# Designing a minibinder against a Marinomonas WG repeat protein

The target is a WG repeat protein from Marinomonas, or possibly one domain of it.

Target sequence: MKPIIPVLLIALSGYVSAANLQPCAFTPKQTEQNPYPEIELFHHCASYQNKHLEISDKHWSKLNFNENQLTTLFTQGQYFYLKPDRSYLSVITYDNGADYFQEGLTRSLLNGKIAFYNHDFELVLATDFDWAWPFQDGVARVCRGCVVTQVNEEHTGLTCGVWGYIDKQGNMIEPLN

Starting binder, 63 residues: MKYKFRIIEEDENGRIKTRLILSDFEEEFVYDEDDDVYRFVDDDGDRFYLVDDELYVFKRRRR

Folding the sequences together gives this model.
Amino acid sequence: MKPIIPVLLIALSGYVSAANLQPCAFTPKQTEQNPYPEIELFHHCASYQNKHLEISDKHWSKLNFNENQLTTLFTQGQYFYLKPDRSYLSVITYDNGADYFQEGLTRSLLNGKIAFYNHDFELVLATDFDWAWPFQDGVARVCRGCVVTQVNEEHTGLTCGVWGYIDKQGNMIEPLN
Amino acid sequence: MKYKFRIIEEDENGRIKTRLILSDFEEEFVYDEDDDVYRFVDDDGDRFYLVDDELYVFKRRRR
């Protein structure tokens, strides 16, 4: 039985919040009723606004964290990594999905620029670049003034801008040009 | 009528992948009261959802 509006504002906040939530996608955990789960779209699931992610308790209980205490969720055009303590990291799209961890780092946006975060969702390197490729052998190709474009339905491209290379400390190895 | 389709798949490692395409869609969605969604399932088992004028397509992928 649902409570009728309590005298003070306290009881209603958690009760009503589900009505303003947006759809999300994830693969739910195995249950007796769903022993072979597949990725699903859940309505009234999550809200991402003002860099704050809310996930309903109903859908939170269905998340399936892997052996590294990590799972992914897609909502409002954005990919998130999540941990059981409700910490999260918004990541860029790469290869049509949530960015990978490569050399211990994944890419996000911080103040509209590429920033690198580790597996604990800690900021490792903030940059002033519009795009950075993943680190490989400790080096990442970076650009300023580049624009992301849709080349075709499966490919995005980067055009314009000046390009260079950085190390994991953000030092320029090759200057922008 | 042409729609922007957001195709949502899961790869062999459980990674969520999405892409957008422009395509025609003529089928009728059925409202599912238990899940509160408009859904259509085609003959291949692909699931189509209509949310706020966007189409979501979940393709079945198995190892």

The site on the target combines strands with neighbouring loops, and offers hydrophobic, polar and acidic side chains. All structures and binding effects here are predictions, and nothing has been measured.

Each candidate is compared with the baseline, the best design so far. The first baseline is the starting binder, which has no reliable modelled position on the target.

## K17Y and D36L

Q: Binder strand residues K17 and D36 have no known partners. What happens when both trade their charge for a larger hydrophobic surface?

A: Predicted binding is weaker. The binder still finds no settled position, and neither substitution can be singled out.

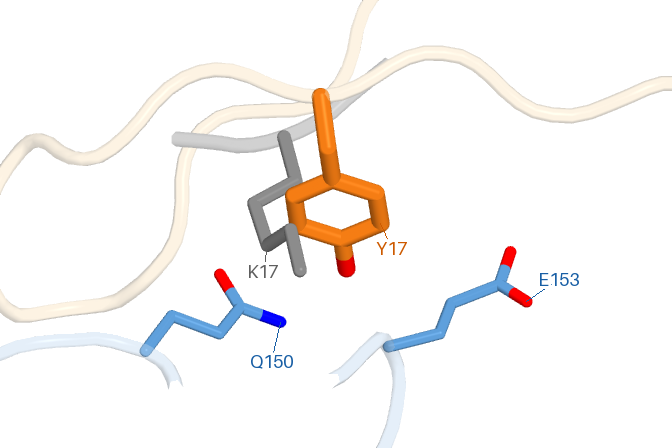
K17Y near target Q150 and E153, with the old binder overlaid on the new pose: old side chain gray, new one orange, target residues blue. The close-ups each come from a single predicted structure, whose polar contacts are dashed; the text follows the consensus of the predictions, so the two can differ.

## R60G

Q: R60, in the binder's basic tail, has no defined contact. Does removing its side chain matter?

A: Predicted affinity is about the same. G60 only grazes target E38, and the baseline stays.

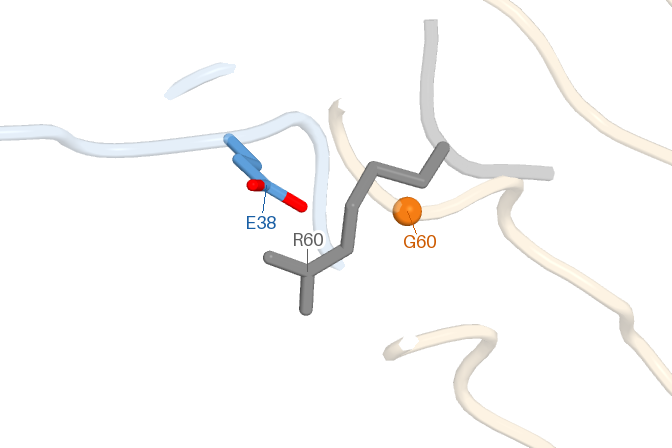
R60G with target E38.

## E9R

Q: E9, on the binder's first strand, also lacks a known partner. What does reversing its charge do?

A: The modelled interface is essentially unchanged. R9 brushes target I39 but forms no salt bridge, so it is not kept.

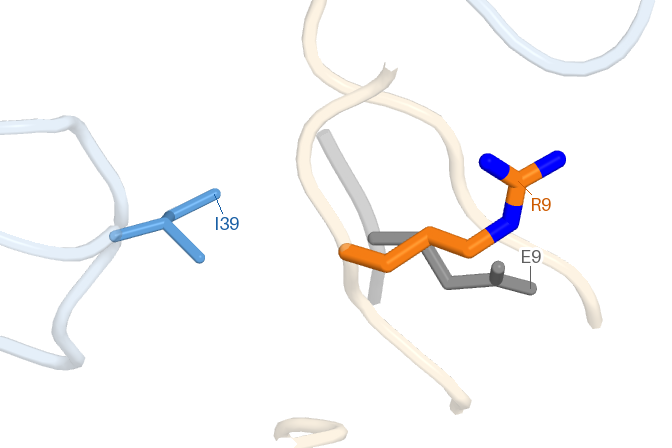
E9R with target I39.

## R15S

Q: Binder loop residue R15 has no established contact. How does a small, neutral serine compare?

A: This substitution is expected to reduce affinity. With neither version reliably placed, the cause is unclear.

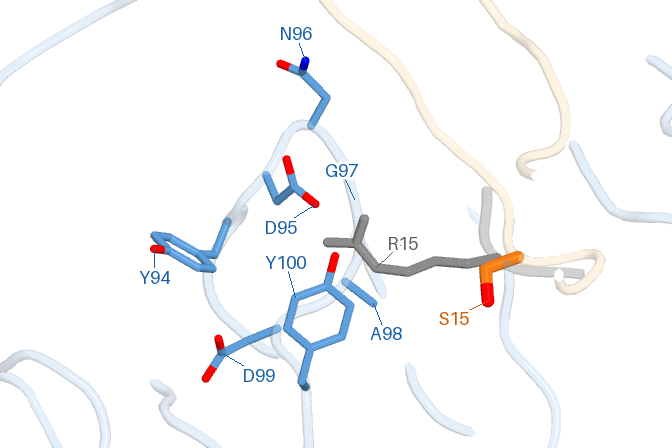
R15S beside target residues Y94 to Y100.

## D36V and F58Y

Q: Binder D36 becomes hydrophobic, while F58, on the last strand, gains a hydroxyl. Neither has defined contacts yet. What follows?

A: Predicted affinity is lower. No dependable pose emerges, and the two effects cannot be separated.

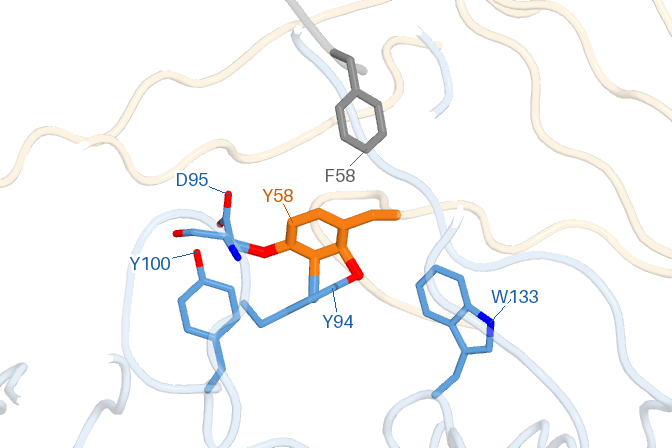
F58Y near target Y94, D95, Y100 and W133, with the old binder overlaid on the new pose.

## R6T

Q: Threonine generally suits strands. What if it replaces binder R6, a first-strand residue with no known partner?

A: Predicted binding hardly changes. The binder's position remains uncertain, and the starting design stays as the baseline.

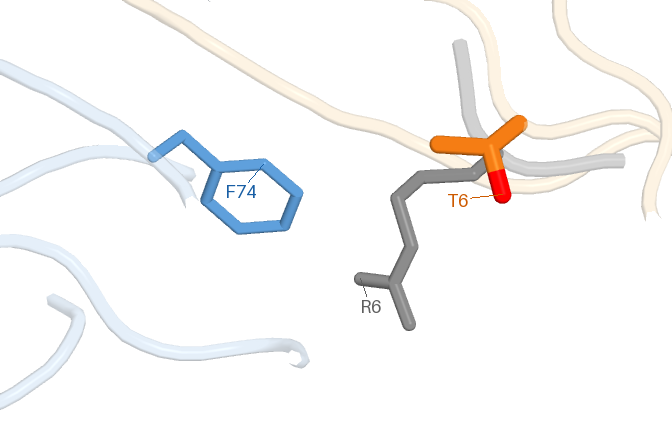
R6T with target F74.

## K17V and D35N

Q: Binder K17 becomes a strand-friendly valine, and loop residue D35 becomes its neutral amide. Neither has an established contact. How does the pair fare?

A: The modelled interface improves, and this candidate becomes the baseline. The binder now has a defined pose, with V17 against target N96. N35 hydrogen-bonds to target E40, rests on F42 and makes a backbone-to-backbone hydrogen bond with H43. Asparagine can donate a hydrogen bond to a glutamate that aspartate would repel. That may contribute, but neither substitution is tested alone.

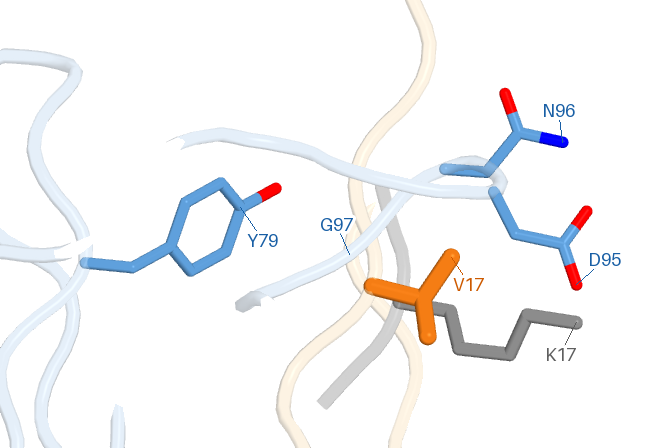
K17V with target Y79, D95, N96 and G97.

## Y56L and R60H

Q: Binder Y56 lies against target L41, while R60 has no lasting contact. What do leucine and histidine do in their places?

A: Predicted binding is weaker, and the pose becomes uncertain. Losing the ring's broad contact with L41 is a plausible cause, though R60H may share the responsibility.

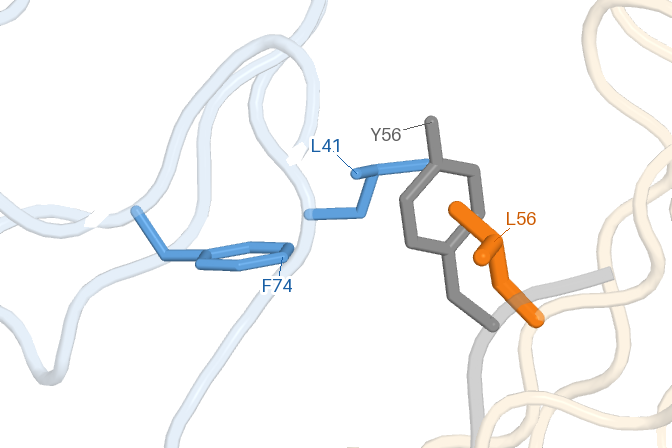
Y56L with target L41 and F74.

## E10Y

Q: On the binder's first strand, E10 hydrogen-bonds to target T27 and touches I39. What does tyrosine offer here?

A: Predicted affinity stays about level. The pose shifts, with Y10 leaning on target E38 and I39 and hydrogen-bonding to E38. Binder N35 also gains a hydrogen bond to the target's L41 backbone. The new contacts seem merely to replace what is lost, and E10 stays.

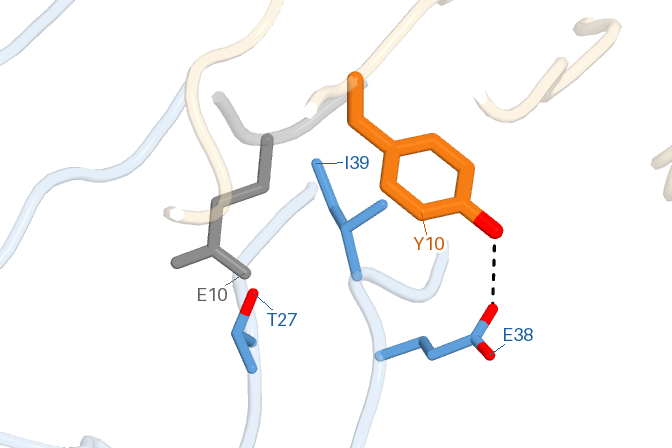
E10Y with target T27, E38 and I39.

## V37A

Q: Binder strand residue V37 nestles against target L41 and H43. What happens when it is trimmed to alanine?

A: The modelled interface deteriorates, and the binder loses its defined position. Valine's branches probably fill space that a lone methyl group leaves empty.

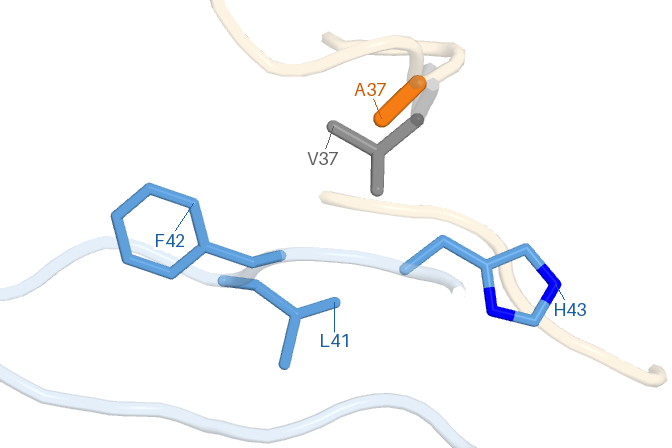
V37A, overlaid on the baseline pose, with target L41, F42 and H43.

## V51L

Q: On the next binder strand, V51 touches target P23, L41 and H43. How does the longer leucine compare?

A: Predicted affinity is lower, with no reliable pose. Both residues are hydrophobic, so size or shape is the likelier cause.

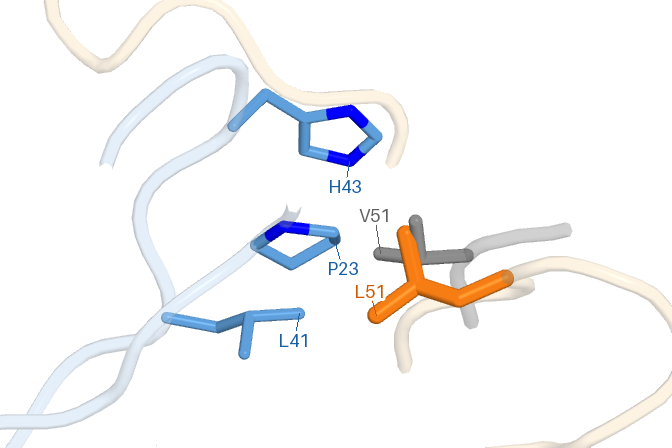
V51L with target P23, L41 and H43.

## L22I and F58W

Q: Binder loop residue L22 just reaches target E153, while F58 covers A25, I39, E40 and L41. What comes of isoleucine and the larger tryptophan?

A: Predicted binding is much the same. I22 has no persistent contact, and W58 keeps only I39. A larger aromatic ring appears tolerable in this pairing, but neither substitution is carried forward.

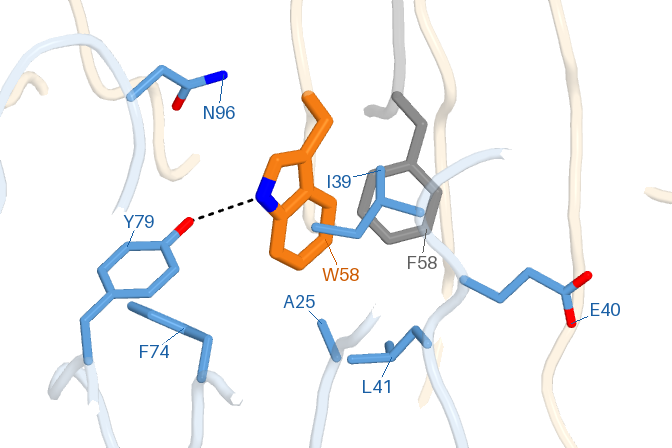
F58W with target A25, I39, E40, L41, F74, Y79 and N96.

## R61K

Q: Binder tail residue R61 has no consistent target contact in this baseline. Is lysine, with the same charge, equivalent?

A: The exchange is expected to reduce affinity, and the pose is no longer dependable. Arginine offers more hydrogen-bond donors, but the baseline's contacts do not explain the result.

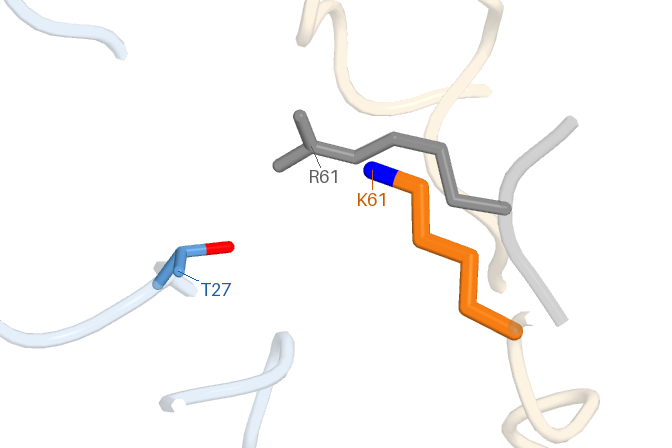
R61K with target T27.

## V51I

Q: Return to binder V51, against target P23, L41 and H43. What about isoleucine, which keeps valine's branching and adds a carbon?

A: The modelled interface deteriorates, leaving the binder without a settled position. Leucine and isoleucine both do worse than valine, which suggests there is little room for extra bulk.

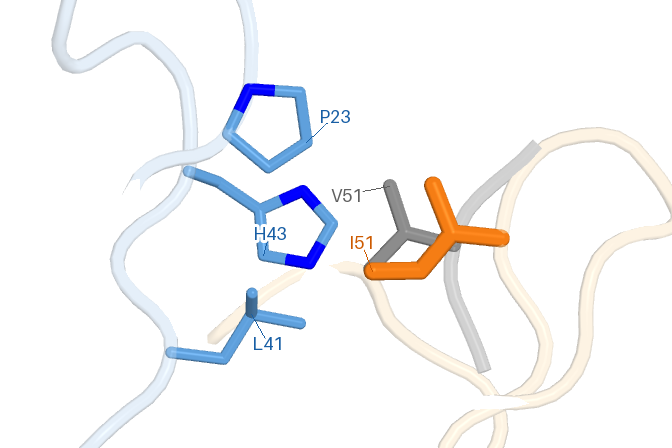
V51I with target P23, L41 and H43.

## R19L

Q: R19, on the binder's second strand, makes only glancing contact with target N96 and E154. What does an uncharged leucine do?

A: Predicted binding is much stronger, and this candidate becomes the baseline, retaining K17V and D35N. L19 itself has no lasting target contact. Instead the pose shifts: binder N35 gains a hydrogen bond to the target's L41 backbone, and binder D36 hydrogen-bonds to target H43 through both backbone and side chain. The benefit therefore looks indirect, perhaps arising from how the binder folds or seats itself.

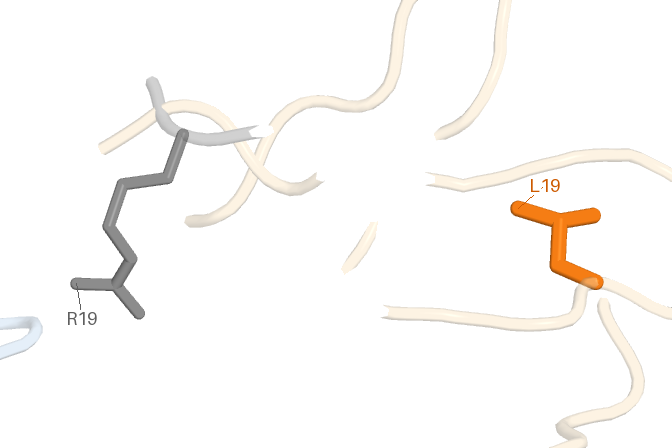
R19L, with the old binder overlaid on the new pose and no target residue close enough to draw.

## F58L

Q: Binder F58 now sits on target A25, I39, L41 and F74. How does leucine, hydrophobic but without a ring, serve here?

A: Predicted affinity is far lower. L58 touches A25, I39 and E40, but no longer L41 or F74. Binder N35 loses its hydrogen bond to E40, and D36 loses its bonds to H43.

Binder R39 and R47 gain salt bridges with target E40, and Y49 a hydrogen bond to it, yet these do not compensate. The ring probably helps seat the surrounding interface.

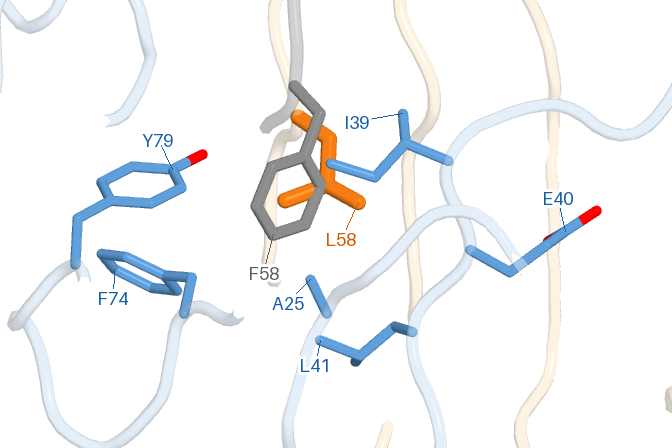
F58L with target A25, I39, E40, L41, F74 and Y79.

## F58Y

Q: Tyrosine keeps the ring that binder F58 lays on target A25, I39, L41 and F74. What does its added hydroxyl do?

A: The modelled interface deteriorates sharply, and no reliable pose remains. A hydroxyl at the ring's tip may be costly to bury in this hydrophobic patch. Size alone is a less convincing explanation, since tryptophan is tolerated alongside L22I on the earlier baseline.

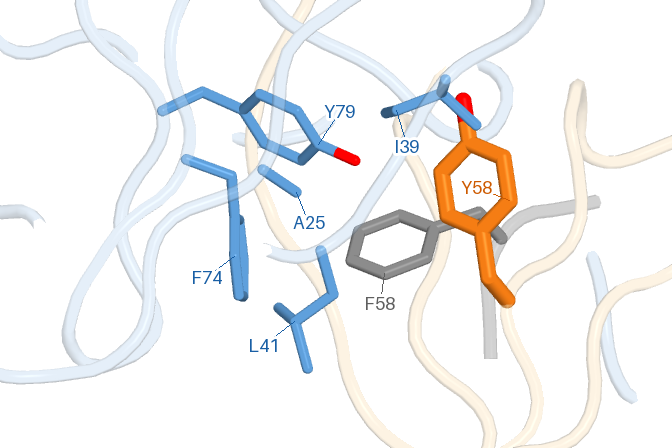
F58Y, overlaid on the baseline pose, with target A25, I39, L41, F74 and Y79.

## T18S and F58L

Q: Binder strand residue T18 has no regular target contact. What if it becomes serine while leucine again replaces F58 on target A25, I39, L41 and F74?

A: Predicted binding is much weaker. S18 stays out of contact, and L58 reaches A25, I39, E40 and L41 but misses F74. Binder D36 trades its hydrogen bonds with target H43 for one with H44. Binder R47 swaps packing on target E38 for a salt bridge, and R61 pairs with target D95. F58L alone causes a large loss, so it probably accounts for much of this one.

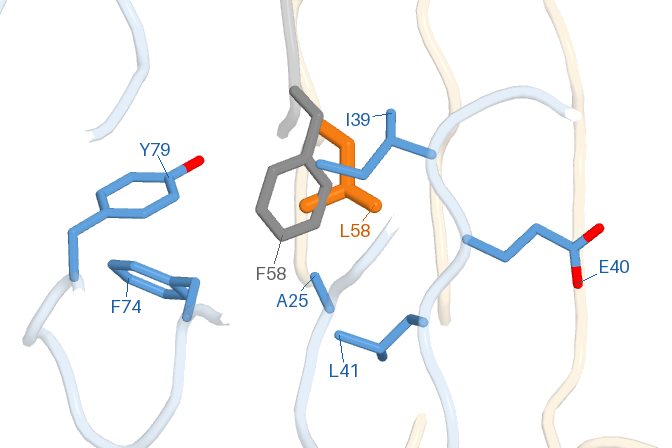
F58L, in the candidate that also carries T18S, with target A25, I39, E40, L41, F74 and Y79.

## T18S

Q: Binder T18 sits clear of the target. What does removing its methyl group do alone?

A: T18S is expected to reduce affinity, so the baseline stays. S18 also makes no sustained contact, although binder V51 gains one with target L41. The contacts do not explain the loss, but serine may support the strand less well than threonine.

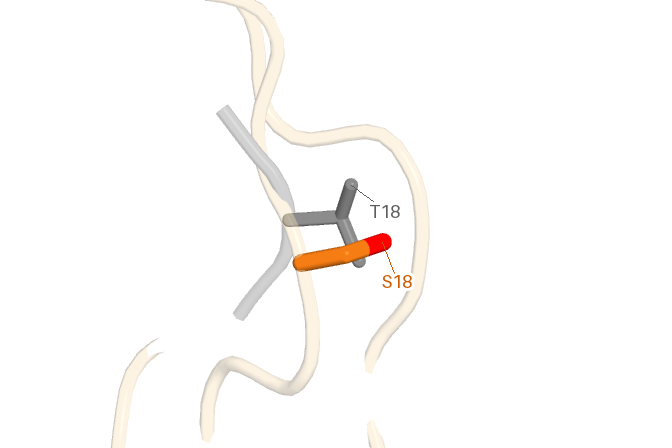
T18S, with no target residue close enough to draw.

## What the target asks of a binder

The best design carries K17V, R19L and D35N. Its modelled interface is well defined, and its predicted binding is far stronger than that of the starting binder.

Final sequence: MKYKFRIIEEDENGRIVTLLILSDFEEEFVYDEDNDVYRFVDDDGDRFYLVDDELYVFKRRRR

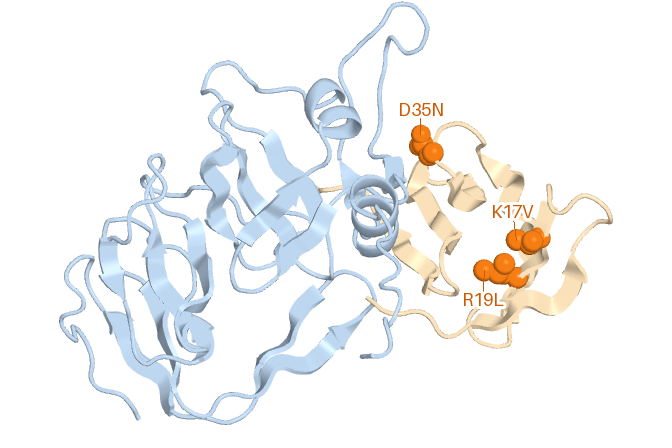
The whole final complex, with the target pale blue, the binder pale orange and the side chains that differ from the start as orange spheres.

The predictions favor closely fitted hydrophobic side chains around target L41. Phenylalanine at binder position 58 covers A25, I39, L41 and F74. Valine at 37 meets L41 and H43, valine at 51 meets P23 and H43, and Y56 rests on P23 and L41.

Hydrogen bonds run alongside this patch. Binder N35 engages target E40 and the backbones of L41 and H43. Binder D36 and D52 bond to H43, while R47 and Y49 reach the backbone of I39.

The binder's basic tail complements the target's loops. K59 forms a salt bridge with target E153, and R62 with target D95. R61 hydrogen-bonds to target Y100 and the backbones of Y94, D95 and A98. Many of these polar contacts are never tested individually.

Away from direct contact, the predictions favor leucine at binder position 19 and threonine at 18. They argue against shrinking V37, enlarging V51, replacing R61 with lysine and, above all, putting leucine or tyrosine at 58, where even new salt bridges elsewhere do not make up for the lost phenylalanine.